# Shaping a minibinder against a putative pre-16S rRNA nuclease

A lone lysine stands out among the isoleucines, leucines and serines of a largely helical site on the target, a putative pre-16S rRNA nuclease from Rhodobacterales. An 81-residue minibinder is modelled against this site through its helices 1 and 2. All structures and mutational effects here come from computation, and none from experiment.

Target sequence: MNISVTQNVQKFLDCINKSGPLVGFDLGTKTIGVAISDESRTIASPLLVIKRKKFSEDLEKVKDLEKKYQFTGIILGLPINMNGTEGPRCQSTRSFASKISLSTKNCICLWDERLSTVAAEKSLISSEISRKSRAKIIDKIAACLILQSFLNRLNHL

Starting binder: QSLEEINIERSDIQNELLVIMRVLKSAYKEIAEEAEKDDDDEEKRKDAKAIKKAYNKIKKEYEKAKEEFEELLELIRKAEQ

Each mutant is built from and compared with the template, the best design so far. All mutations are in the binder.

## Near the target's Ile137 and Ser130

Q: What does L24V do in helix 1?

A: The mutant is a much poorer predicted binder. Leu24 rests against the target's Ile137, which the shorter Val24 only grazes, although binder Leu18 gains contact with target Ile43. Valine branches close to the backbone and suits helices less well, so both shape and helix stability may suffer.

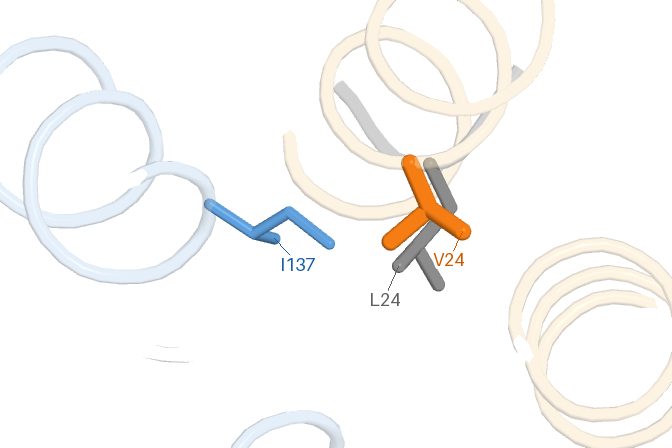
L24V beside target Ile137, with the old side chain gray, the new one orange and target residues blue. The close-ups each come from a single predicted structure, whose polar contacts are dashed; the text goes by what most predictions agree on, which may be fewer bonds.

Q: How does E43R, a charge reversal in helix 2, fare?

A: It is predicted to be harmless, with no real gain. Glu43 only brushes the target's Ser130, while Arg43 settles against it. Charge seems to matter little at this edge.

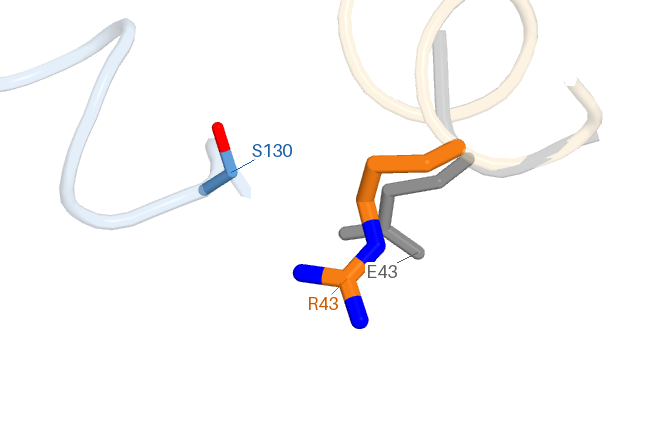
E43R with target Ser130.

## The middle of helix 1

Q: What is the effect of V23M?

A: It is predicted to destabilize the complex greatly. Val23 nestles among the target's Pro46, Ile141 and Lys140, the site's lysine. With Met23, no reliable placement of the binder emerges. Methionine is also nonpolar, so its length or shape is the likely problem.

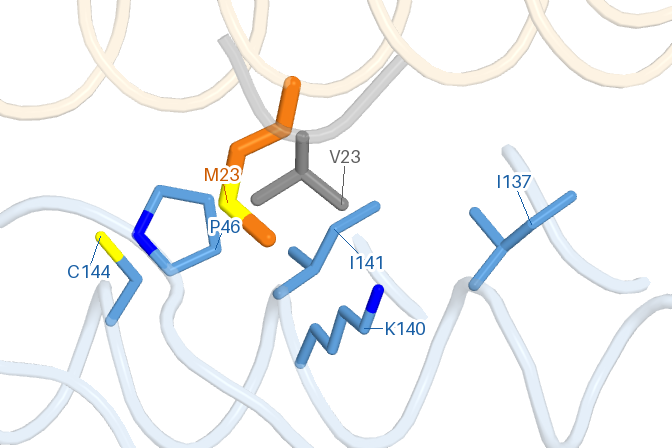
V23M with target Pro46, Ile137, Lys140, Ile141 and Cys144.

Q: What happens with I20N?

A: The predicted effect is strongly negative. Ile20 covers a hydrophobic patch formed by the target's Ala120, Leu124 and Ile141, whereas the mutant has no dependable binding arrangement. Burying an amide among side chains that cannot hydrogen-bond to it is probably costly.

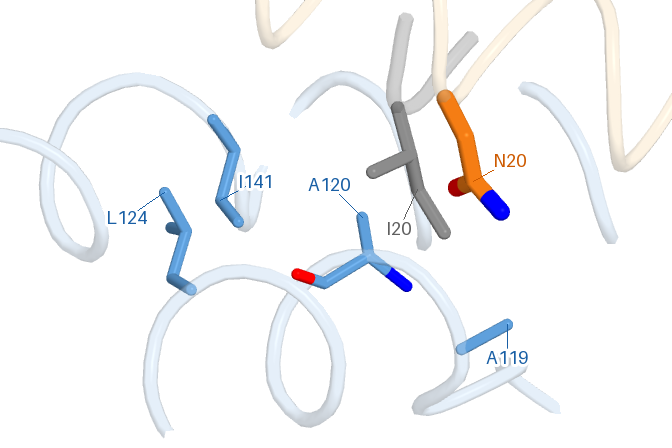
I20N with target Ala119, Ala120, Leu124 and Ile141.

Q: How does the complex respond to E30W?

A: This mutation is predicted to be very harmful. Glu30 forms a salt bridge with the target's Lys140, which neutral tryptophan cannot do. The binder docks differently, with Trp30 lying on target Pro46, Leu47 and Leu48 and hydrogen-bonding to the Leu47 backbone. These contacts apparently cannot replace the original arrangement.

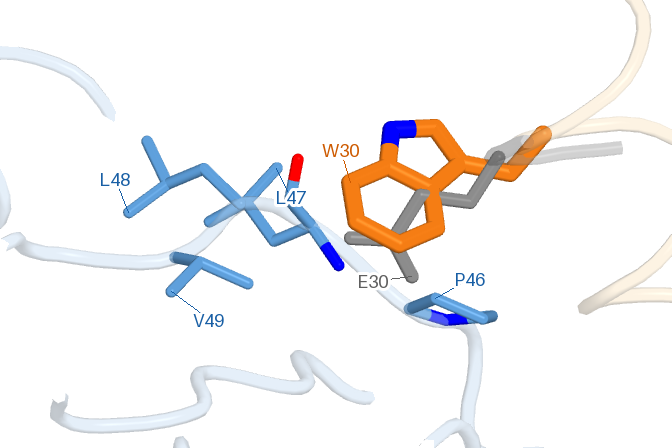
E30W with target Pro46, Leu47, Leu48 and Val49, the old binder laid onto the new pose.

Q: Back at position 23, what does V23K do?

A: The result is a far poorer predicted binder. Valine's fit against the target's Pro46, Lys140 and Ile141 gives way to an uncertain docking. Repulsion from Lys140 may contribute, but uncharged methionine fares badly too, so the simpler inference is that long side chains do not fit.

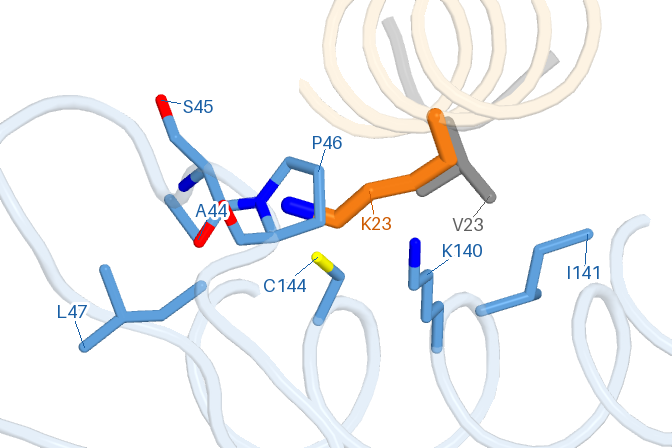
V23K laid onto the template's pose, with target residues including Pro46, Lys140, Ile141 and Cys144.

## The flanks of the interface

Q: What follows from A50Q in helix 2?

A: The predicted effect is about neutral. Ala50 touches the target's loop residues Glu128 and Ile129, and Gln50 keeps both while adding a hydrogen bond to Glu128. Elsewhere, binder Glu43 meets target Ser130, and binder Leu24 leaves target Ile137. An exposed hydrogen bond competes with water, which may be why it adds little.

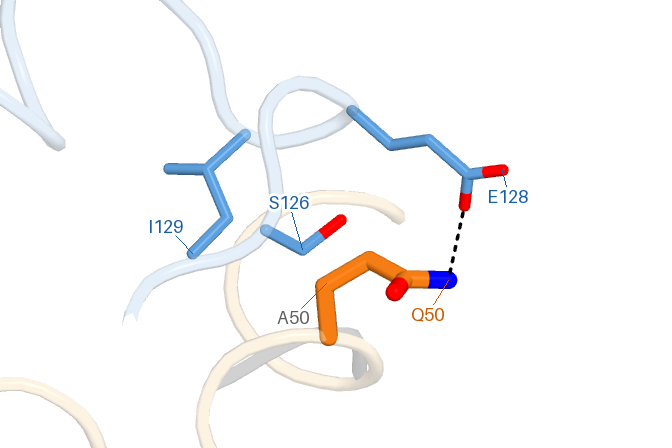
A50Q with target Ser126, Glu128 and Ile129.

Q: How does E16W perform in helix 1?

A: It is predicted to destabilize the complex severely. Glu16 hydrogen-bonds to the target's Thr117 and lies against Thr117 and Leu145. Trp16 keeps Leu145 but trades Thr117 for Gln148 and Ser149. Binder Asn15 loses its hold on target Gln148 and Asn152, suggesting that the bulky ring disturbs its neighbours. A new salt bridge from binder Glu34 to target Lys136 does not make up the difference.

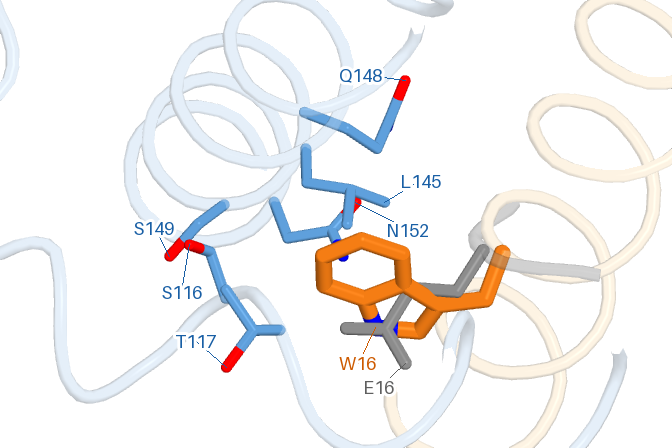
E16W with target residues including Thr117, Leu145, Gln148 and Ser149.

Q: What does A27I do further along helix 1?

A: It is predicted to be harmful. Ala27 touches the target's Ile137, and Ile27 also reaches Lys136 and Lys140. Binder Asn15, however, parts from target Ile43 and Gln148, and binder Asp12 loses its hydrogen bond to target His156. The extra bulk may shift the helix.

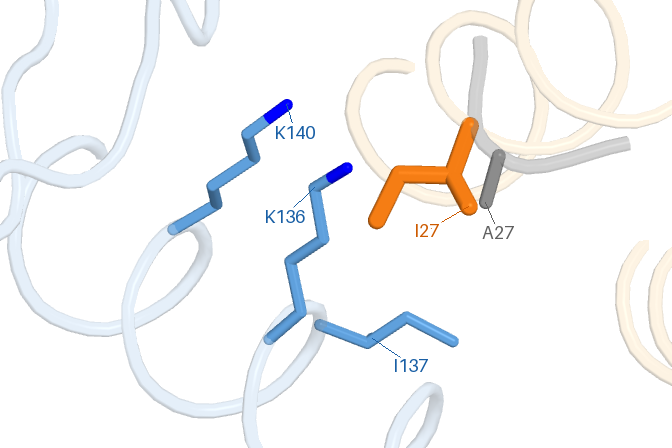
A27I with target Lys136, Ile137 and Lys140.

Q: What is the outcome of E30N?

A: The predicted effect is sharply negative. Asn30 hydrogen-bonds to the backbone of target Pro46 in place of the salt bridge to Lys140. Binder Glu16 and Leu24 also lose their packing on target Thr117 and Ile137, respectively. Since two very different neutral residues both fare badly, the negative charge at position 30 probably matters.

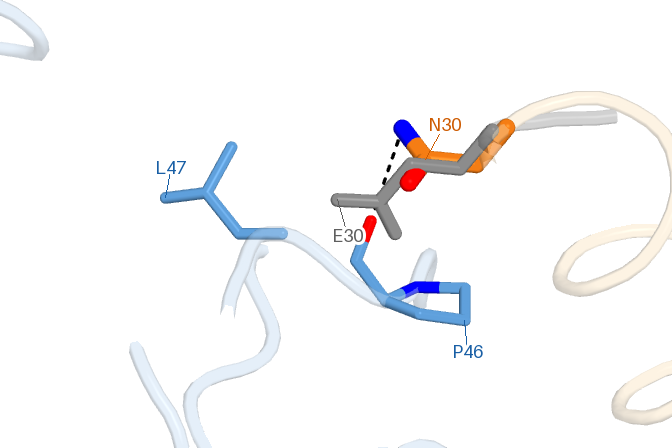
E30N with target Pro46 and Leu47, the old binder laid onto the new pose.

## Paired positions across the interface

Q: What do E34R in helix 1 and A50V in helix 2 do together?

A: They give a poorer predicted binder. Glu34 has no consistent partner, but Arg34 hydrogen-bonds to the backbone of target Leu47. Position 50 moves from the target's Glu128 and Ile129 to Ile137. The whole binder sits differently, and neither mutation can be singled out as the cause.

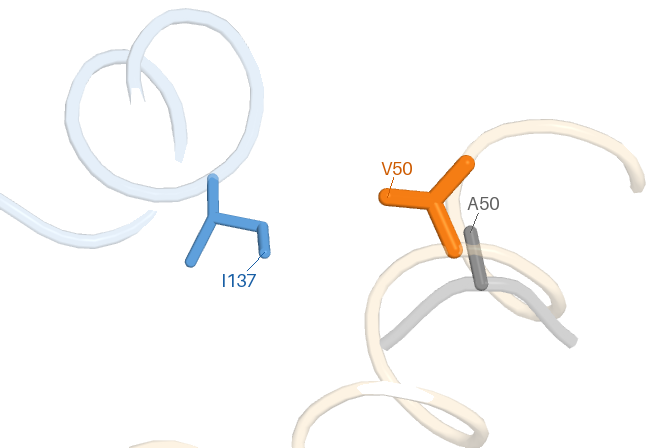
A50V with target Ile137, the old binder laid onto the new pose.

Q: How do D12Y and L24I, both in helix 1, fare?

A: The pair is predicted to be very harmful. Asp12 touches the target's Asn152 and hydrogen-bonds to His156; Tyr12 lies on both and bonds to the Asn152 backbone instead. Ile24 trades leucine's packing on Ile137 for glancing contact with target Ile125, Ile137 and Ile141. Isoleucine branches like valine, so the loss echoes L24V, but Tyr12 may share the responsibility.

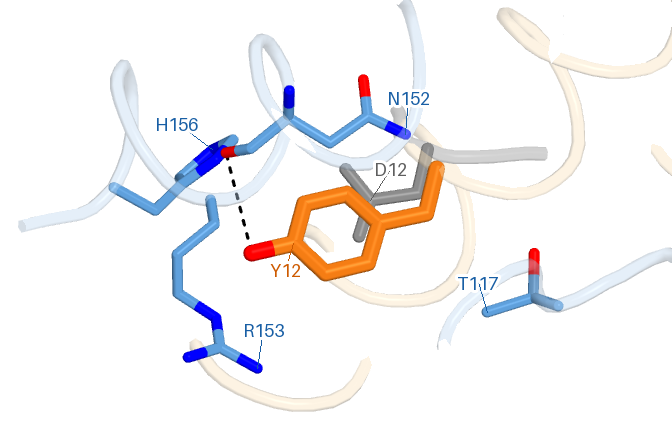
D12Y with target Thr117, Asn152, Arg153 and His156.

Q: What comes of I8N in helix 1 with I51L in helix 2?

A: The mutant is about as good a predicted binder as the template. Asn8 keeps isoleucine's contact with the target's His156 and adds a hydrogen bond to it. Leu51, like Ile51, rests on target Ile129 and Ile137. Both look like tolerated exchanges, although opposing effects could cancel.

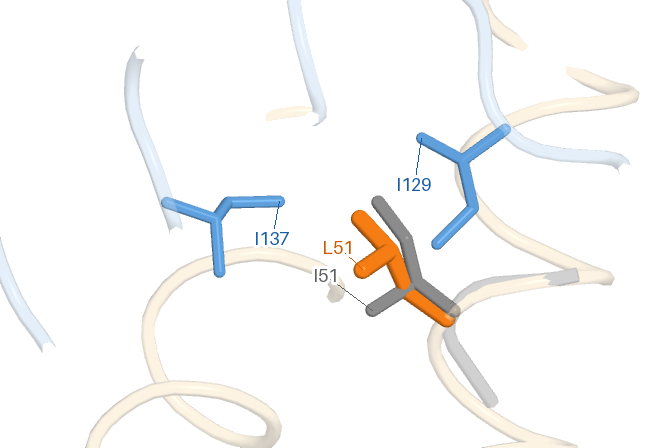
I51L with target Ile129 and Ile137.

## The central face of helix 1 and the helix 2 edge

Q: What is the effect of L24M?

A: It is predicted to destabilize the complex. Met24 lies against the target's Leu124, where Leu24 meets Ile137. Methionine costs less than valine, perhaps because it suits a helix better. Yet the Ile137 contact also disappears in the harmless A50Q mutant, so that contact alone cannot explain the preference for leucine.

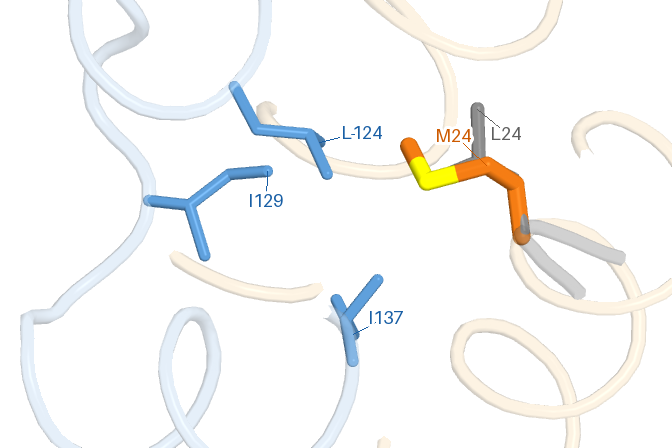
L24M with target Leu124, Ile129 and Ile137.

Q: How does A27S fare?

A: It is predicted to be helpful, and this mutant becomes the template. Ser27 touches the target's Ile137 just as alanine does. Elsewhere, binder Val19 gains target Leu145, Val23 gains Cys144, and Arg22 hydrogen-bonds to Gln148, while binder Ile8 and Asp12 let go of the target's Asn152 and His156 region. Taken with A27I, this suggests that position 27 should stay small, though its own contacts do not explain serine's advantage.

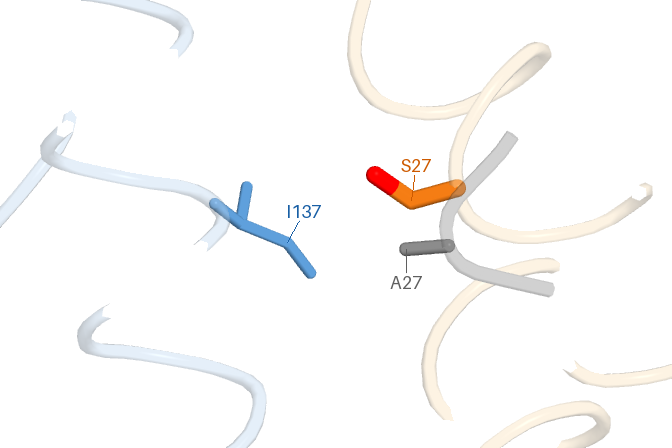
A27S with target Ile137.

Q: With Ser27 in place, what do V19I and R22L do?

A: Their joint predicted effect is negative. Ile19 keeps valine's contacts with the target's Cys144, Leu145 and Gln148. Arg22 lies on target Ile43 and hydrogen-bonds to Gln148 and the Ala44 backbone, whereas Leu22 merely skims Pro46. Binder Val23 also loses target Cys144. The missing hydrogen bonds are a plausible cause, but crowding by Ile19 cannot be excluded.

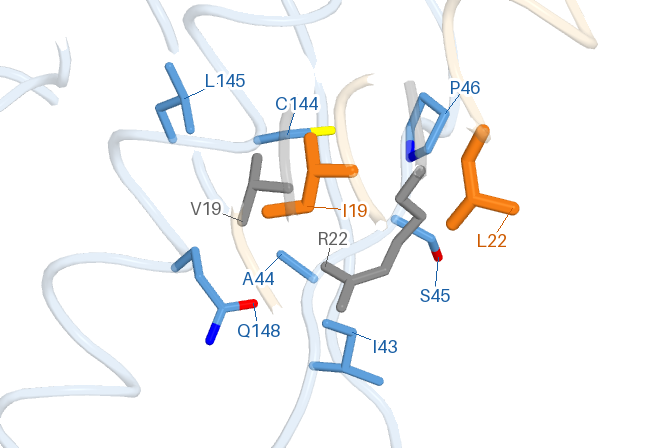
V19I and R22L with target residues including Ile43, Ala44, Pro46, Cys144, Leu145 and Gln148.

Q: What happens when V19A is combined with A50G?

A: The mutant is a better predicted binder and becomes the template. Ala19 gives up the target's Cys144 and Leu145 but keeps Gln148. Gly50 only brushes target Ser127 and Ile129, where alanine rests on Glu128 and Ile129. Binder Ile8 regains target His156, and Asp12 recovers Asn152 and its hydrogen bond to His156, while binder Leu24 leaves Ile137. Smaller side chains may let the helices seat better, but neither mutation is tested alone.

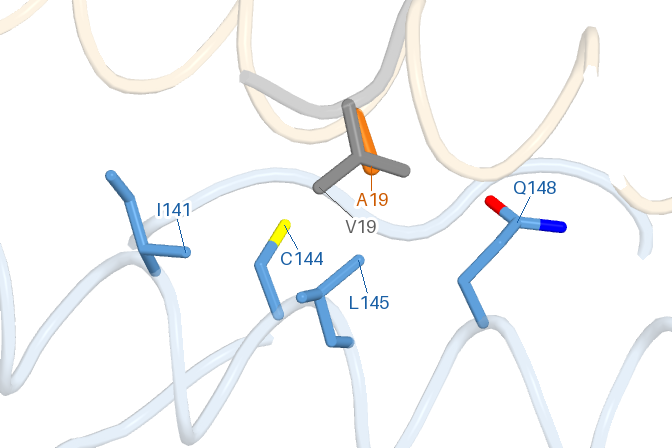
V19A with target Ile141, Cys144, Leu145 and Gln148.

## The whole interface

The best design carries V19A, A27S and A50G. It is a far better predicted binder than the starting design, and its interface is modelled with confidence.

Final binder: QSLEEINIERSDIQNELLAIMRVLKSSYKEIAEEAEKDDDDEEKRKDAKGIKKAYNKIKKEYEKAKEEFEELLELIRKAEQ

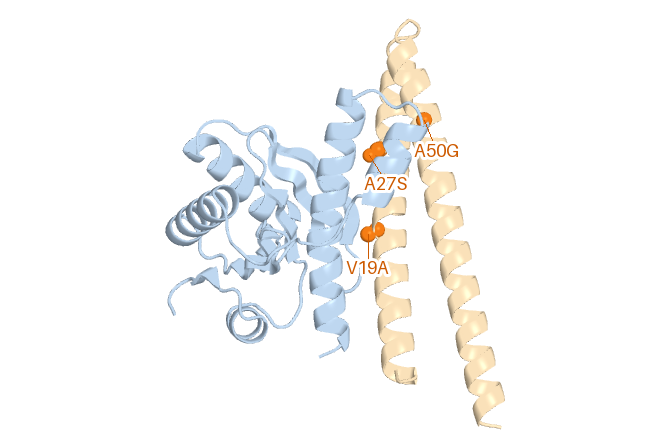
The final complex, with the target pale blue, the binder pale orange and side chains that differ from the start as orange spheres.

The predictions favor a closely fitted hydrophobic centre on binder helix 1: isoleucine at position 20 over the target's Ala120, Ile141 and Leu145, and compact valine at 23 among Pro46, Lys140, Ile141 and Cys144. Leucine is preferred at 24, even without steady target contact. On helix 2, a nonpolar residue at 51 covers target Ile129 and Ile137.

Around this centre, the predictions favor binder Glu30 paired with target Lys140, and glutamate over tryptophan at 16. The best design also keeps hydrogen bonds from binder Asp12 to target His156, Asn15 to Asn152, Arg22 to Ala44 and Gln148, and Asp47 to Ser130 and Ser133, though none is tested in isolation. A small residue is favored at 27, as is the combination of small residues at 19 and 50, while position 43 accepts either charge.

The predictions argue against a polar residue at 20, long side chains at 23, branching near the backbone at 24, bulk at 16 or 27, and loss of the negative charge at 30. On this target, a side chain that touches more residues does not reliably make a better predicted binder.